# Fitting a nanobody to the helices and strand of a Dabb protein

How does a binder grip a surface that alternates between charged groups and tiny methyl side chains? This site on a bacterial Dabb family protein combines helical alanines, acids and lysines with a strand whose backbone offers hydrogen bonds. A partner has to cover the nonpolar patches while satisfying the polar groups beside them.

Target sequence: MIKHVVFIKIKGAASDDEKLQDLKKLKEALDALAAQISQIKKFEVGINVSDSSSAYDLALIGEFDSKDDLETYRVHPEHKKVLDLISSIKGRTAVVDYEF

Starting nanobody: QVQLVESGGGSVQPGGSLRLSCVVSGYTFSIFAMGWFRQVPGKGLEWVSGILVRSGSTYYADSVKGRFTISQDNAKNTVYLQMNSLKPEDTAMYYCAAKRITEPGFDLEDYWGKGTQVTVSS

All structures and binding effects here come from computation, with no experimental measurement behind them. Numbering runs sequentially along each chain, without an antibody scheme. Each step mutates the nanobody and is compared with the current lead, initially the starting design.

## Y to F at position 59

Y59, in CDR2, rests against target A32 and hydrogen bonds to the backbone of target E28. What happens without its hydroxyl?

Predicted affinity is about the same, so the lead stands. F59 keeps the A32 contact, suggesting that the lost hydrogen bond contributes little.

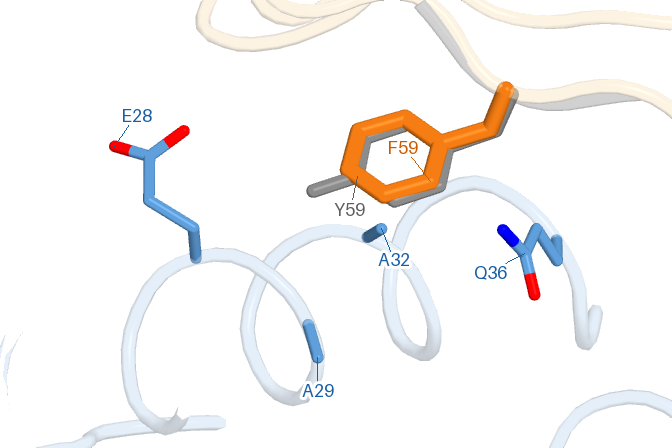
Y to F at position 59 near target E28, A29, A32 and Q36, with the old side chain gray, the new one orange and target residues blue. These views use one predicted model apiece and draw its polar contacts as dashes; the description keeps to bonds found in a majority of the models.

## I to V at position 101

I101, in CDR3, only grazes target F43. Does shortening it by a carbon matter?

The mutation is predicted to leave stability essentially unchanged and is not kept. V101 has no consistent target contact, but there was probably little to lose.

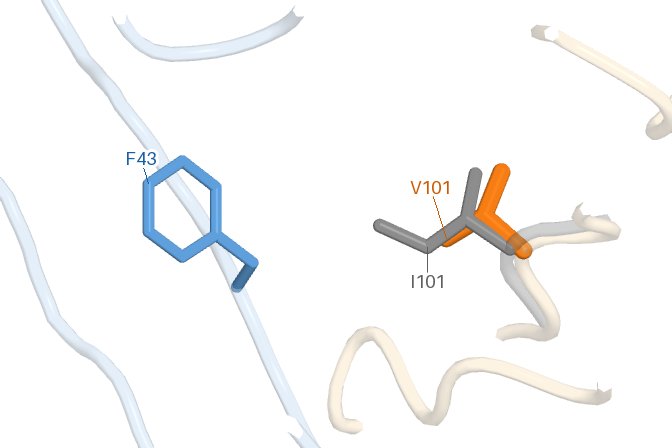
I to V at position 101, beside target F43.

## K to L at position 99

K99, in CDR3, lies against target A34 and A35 and hydrogen bonds to the A34 backbone. Would nonpolar leucine suit these alanines?

Predicted affinity is far lower, and no reliable binding arrangement emerges. Lysine's slender chain and polar tip may fit here in a way that branched leucine cannot.

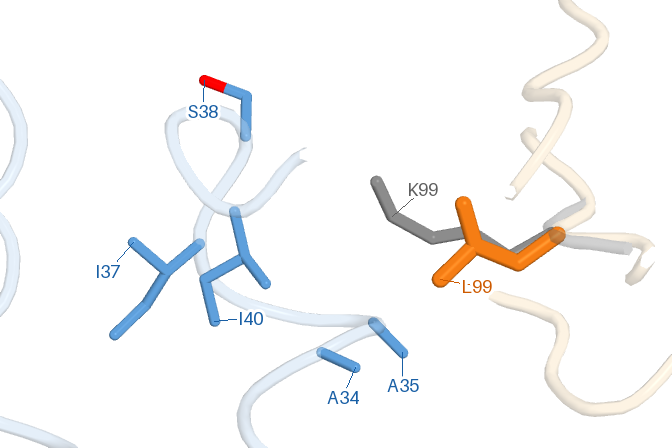
K to L at position 99, overlaid on the earlier pose near target A34, A35 and I40.

## L to A at position 52

L52, in CDR2, sits against target E28 and A32. How does a lone methyl group compare?

It is predicted to destabilize the complex severely, leaving the nanobody's placement uncertain. Alanine is probably too short to cover this part of the helix.

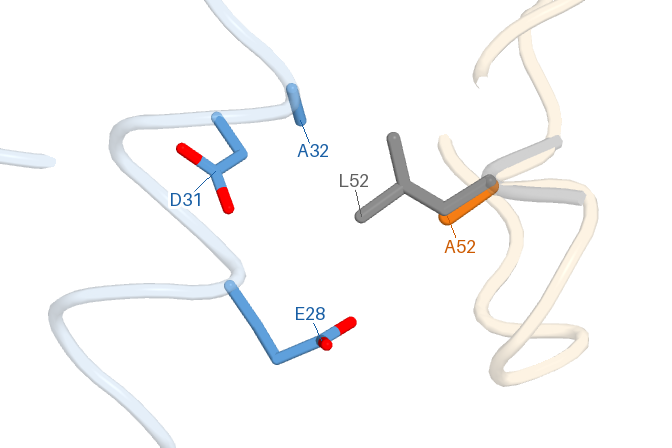
L to A at position 52, overlaid on the earlier pose near target E28, D31 and A32.

## K to Y at position 99 and F to H at position 106

K99 meets target A34 and A35. In the same loop, F106 pairs backbones with target F43 and leans on E44. What do polar rings do here?

The pair gives much lower predicted affinity and no dependable pose. Tyrosine may crowd the helix, or histidine may offer too little nonpolar surface; their effects cannot be separated.

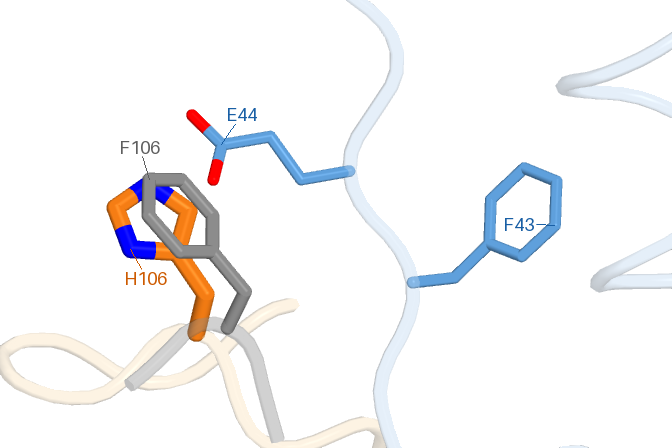
F to H at position 106, overlaid on the earlier pose near target F43 and E44.

## L to I at position 108

L108, in CDR3, contacts target A34, I40, K41, K42 and F43, and its backbone bonds to that of K41. What if its branch point moves?

This mutation is predicted to stabilize the complex, and the variant becomes the current lead. I108 retains I40, K41, K42 and the backbone bond. Binder F32 gains target A35, while binder K99 loses both its packing and its hydrogen bond with A34. Contacts alone do not explain the gain, though isoleucine's preference for extended backbones may help.

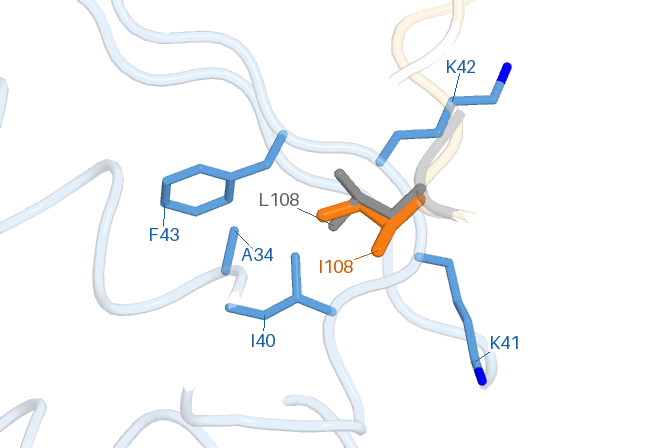
L to I at position 108, among target A34 and I40 through F43.

## F to D at position 32 and F to N at position 106

F32, in CDR1, now covers target A34 and A35, while F106 adjoins target F43 and E44. Can smaller polar residues replace both rings?

Predicted affinity is far lower, with no trustworthy pose. Lost nonpolar surface could be responsible, as could placing an acid near target D31.

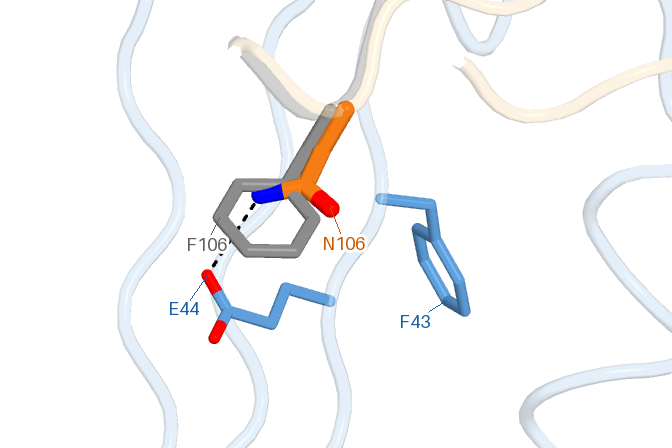
F to N at position 106, beside target F43 and E44.

## S to A at position 57 and K to R at position 99

S57, in CDR2, hydrogen bonds to target E28, and K99 now touches just target A35. What follows from removing a hydroxyl and enlarging a positive group?

Together they are predicted to destabilize the complex greatly, and its geometry is unresolved. The missing hydrogen bond donor or arginine's broader tip could each be the cause.

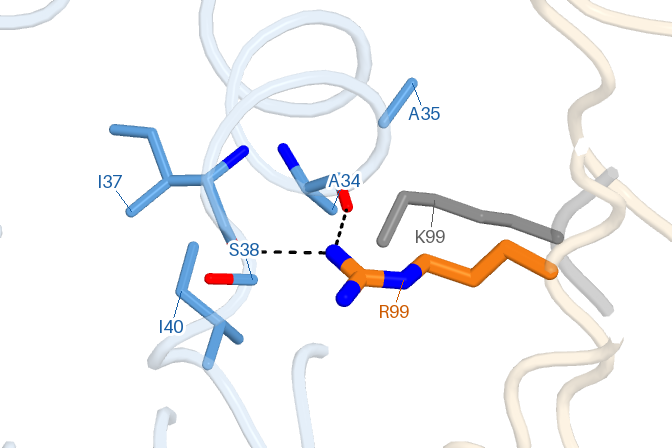
K to R at position 99, near target A34, A35 and I40.

## F to I at position 32

F32 lies over target A34 and A35. Is another hydrophobic side chain equivalent?

Predicted affinity drops sharply, and the nanobody finds no convincing position. Shape appears to matter here as well as hydrophobicity.

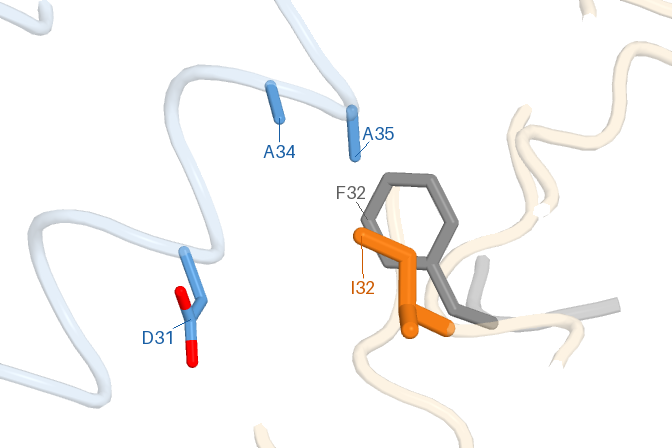
F to I at position 32, near target D31, A34 and A35.

## F to I at position 32 and F to E at position 106

F32 contacts target A34 and A35, and F106 contacts target F43 and E44. How does isoleucine fare alongside a new acid?

Strong destabilization is predicted, without a reliable pose. Glutamate might repel E44, but I32 alone already produces a large loss.

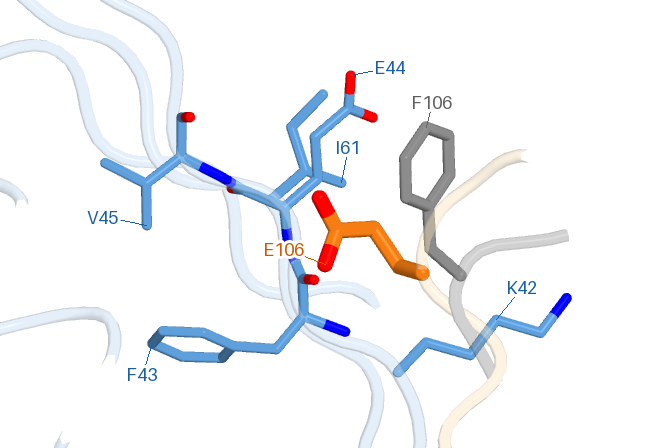
F to E at position 106, overlaid on the earlier pose near target K42, F43 and E44.

## K to Y at position 99 and I to V at position 108

K99 touches target A35, and I108 lies along target I40 to K42. What if one grows while the other shrinks?

The variant has far lower predicted affinity and no settled placement. Tyrosine could be too bulky or valine too short, but neither is tested alone.

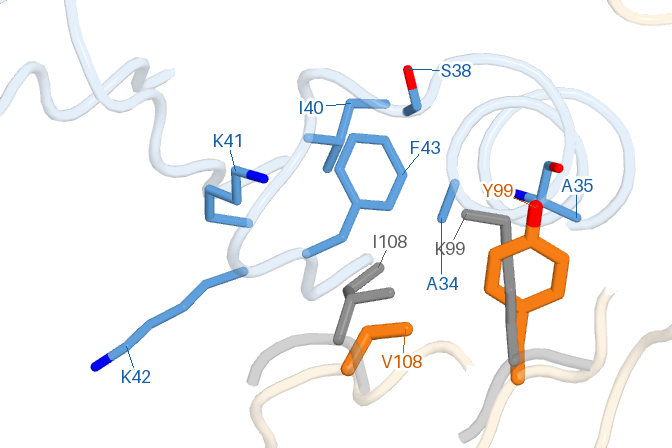
K to Y at position 99 and I to V at position 108, overlaid on the earlier pose near target A34, A35 and I40 through F43.

## S to V at position 55

S55, in CDR2, hydrogen bonds to target E28. Can nonpolar contact do the same job?

Predicted affinity is lower, so S55 stays. V55 merely brushes E28, and binder L52 loses its contact with that residue too. The carboxylate seems to need a donor, which valine's side chain lacks.

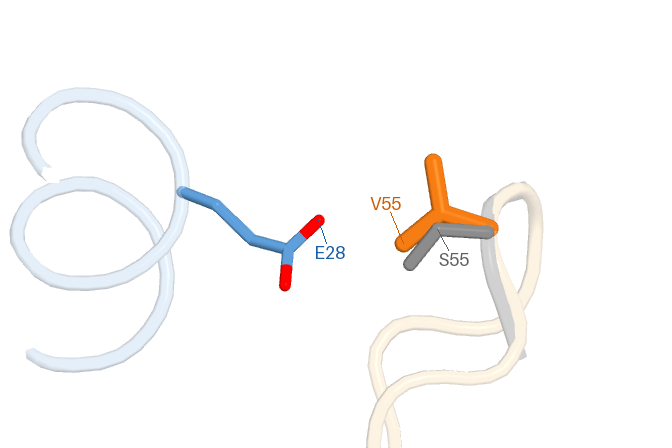
S to V at position 55, beside target E28.

## S to T at position 57

S57 also donates a hydrogen bond to target E28. What does an added methyl group do?

Predicted affinity is higher, and this variant takes over as the current lead. T57 preserves the bond and also nestles against E28, plausibly improving the fit at no cost in polar chemistry.

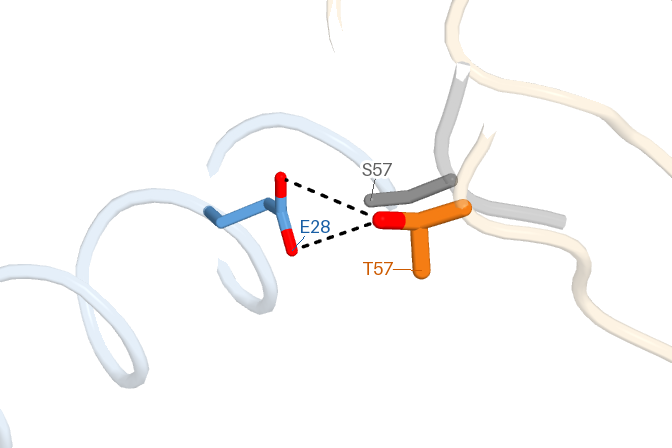
S to T at position 57, beside target E28.

## F to L at position 32

F32 still covers target A34 and A35. Will leucine, branching farther out than isoleucine, serve instead?

The mutation is predicted to destabilize the complex markedly and is dropped. L32 touches target D31 in place of the alanines, and the backbone of binder Y60 loses a hydrogen bond to target K81. That distant change suggests a shift in how the nanobody sits.

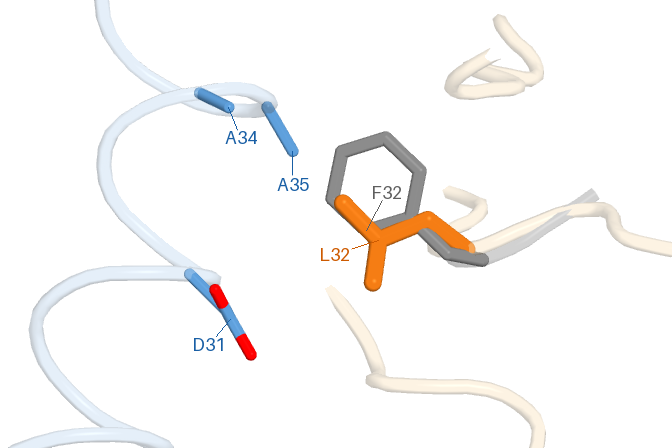
F to L at position 32, near target D31, A34 and A35.

## K to E at position 99 and F to H at position 106

K99 rests on target A35, while F106 borders target F43 and E44. What comes of a charge reversal paired with histidine?

Much lower affinity is predicted, with the pose in doubt. An acid may be unwelcome near this acidic helix, although histidine could also contribute.

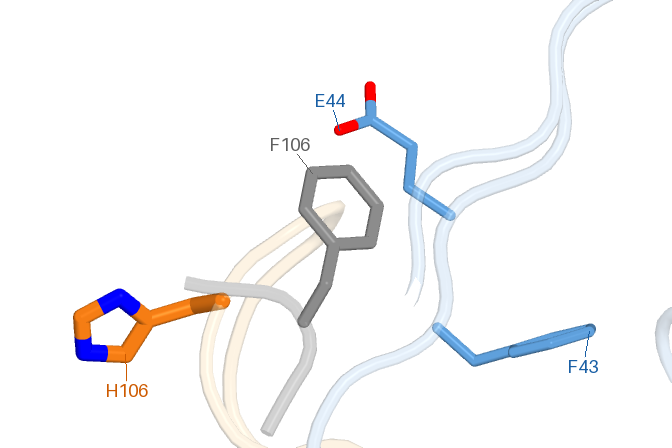
F to H at position 106, overlaid on the earlier pose near target F43 and E44.

## F to I at position 32 and S to A at position 55

F32 meets target A34 and A35, and S55 bonds to target E28. How does the interface respond when both shrink?

Predicted affinity falls steeply, and no credible arrangement is found. Given its earlier result, I32 may suffice to explain this, though alanine also removes a donor.

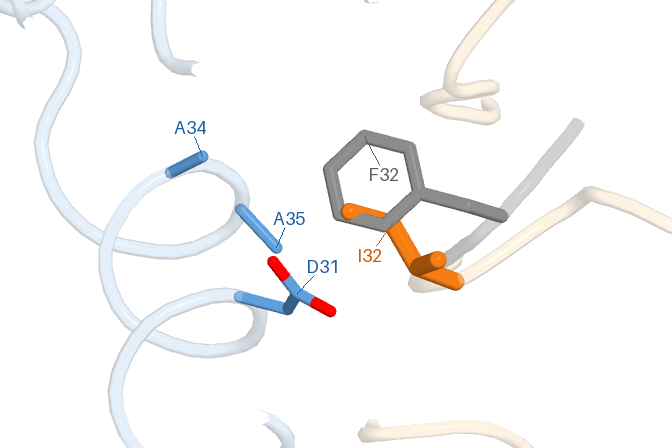
F to I at position 32, near target D31, A34 and A35.

## D to Y at position 107

D107, in CDR3, lies against target K42 and forms a salt bridge with it. What changes with a neutral ring?

Predicted affinity holds roughly steady, and D107 is retained. Y107 still touches K42, although the salt bridge and binder I108's contact with K42 disappear. Ring packing may compensate, or the charge pair may be worth little.

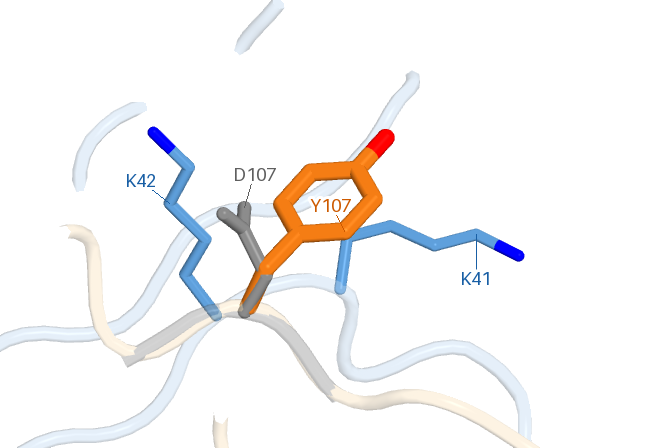
D to Y at position 107, beside target K41 and K42.

## F to L at position 32 and G to E at position 105

F32 contacts target A34 and A35, while G105, in CDR3, scarcely reaches target K42. What do leucine and glutamate do together?

The pair is predicted to stabilize the complex, and both mutations enter the current lead. L32 again touches target D31, and the E105 backbone hydrogen bonds to K42. Binder I101 gains contact with target A34, and binder F106 with target F43.

Because L32 alone fares so poorly on the same lead, E105 makes the difference, perhaps by steadying a loop that glycine leaves flexible. Whether L32 helps is unknown, since E105 is never tried without it.

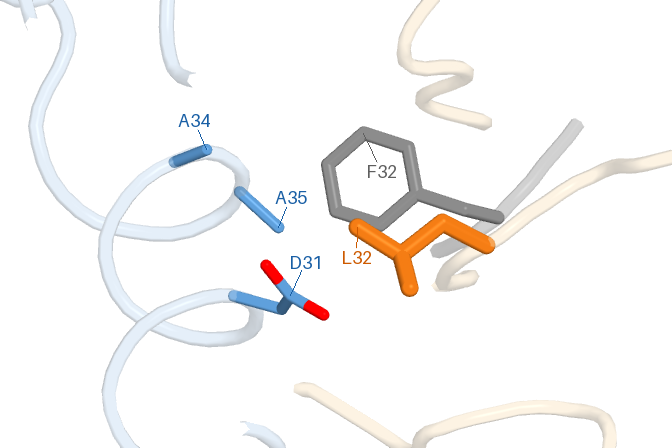
F to L at position 32, near target D31, A34 and A35.

## I to F at position 31

I31, in CDR1, makes no lasting contact with the target. Does a ring here change anything?

Higher predicted affinity makes this variant the current lead. F31 has no persistent target contact either, so the contacts leave the gain unexplained. An effect on loop shape is possible.

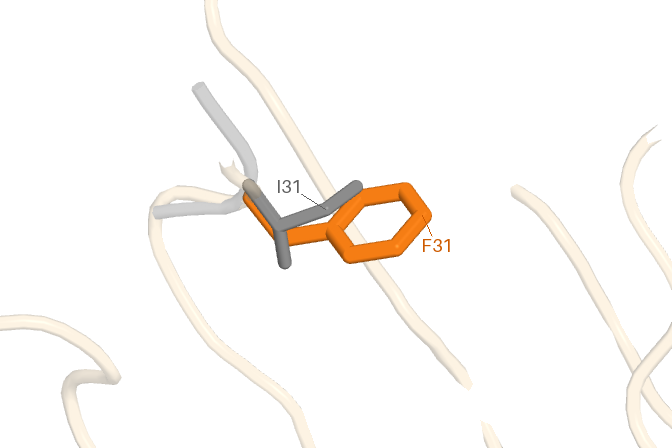
I to F at position 31, with no target residue close enough to draw.

## The resulting design

The best design overall carries F31, L32, T57, E105 and I108. Its predicted affinity is far higher than that of the start, and its interface is modelled with confidence.

Final nanobody: QVQLVESGGGSVQPGGSLRLSCVVSGYTFSFLAMGWFRQVPGKGLEWVSGILVRSGTTYYADSVKGRFTISQDNAKNTVYLQMNSLKPEDTAMYYCAAKRITEPEFDIEDYWGKGTQVTVSS

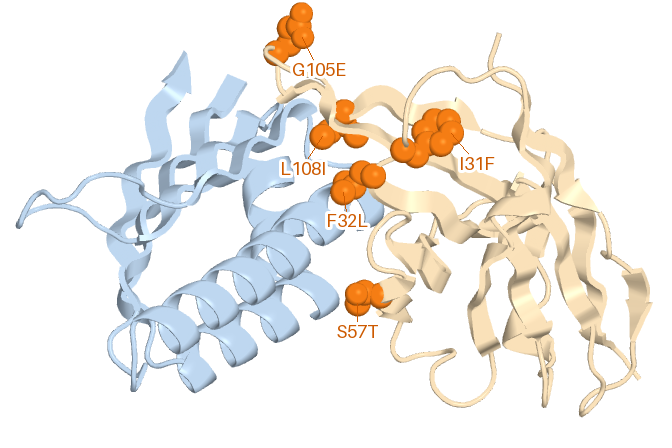
The final complex, with the target pale blue, the binder pale orange and mutated side chains as orange spheres.

## What this target wants

Around target E28 and A32, the predictions favor hydroxyl donors, serine at binder position 55 and threonine at 57, beside the nonpolar bulk of L52. Avoid shrinking L52 to alanine or making position 55 nonpolar. The ring at 59 can do without its hydroxyl.

Near target A34 and A35, they favor keeping binder K99, as every variant replacing it fares much worse, though only leucine is tested alone. Binder position 32 depends on context: phenylalanine is favored over isoleucine, and leucine succeeds only alongside E105. Phenylalanine is preferred at neighboring position 31.

Along target I40 to E44, they favor backbone hydrogen bonds from binder E105, F106 and I108, with isoleucine preferred over leucine at 108. Keeping F106 is prudent, although it is never mutated alone, while the salt bridge from D107 appears replaceable.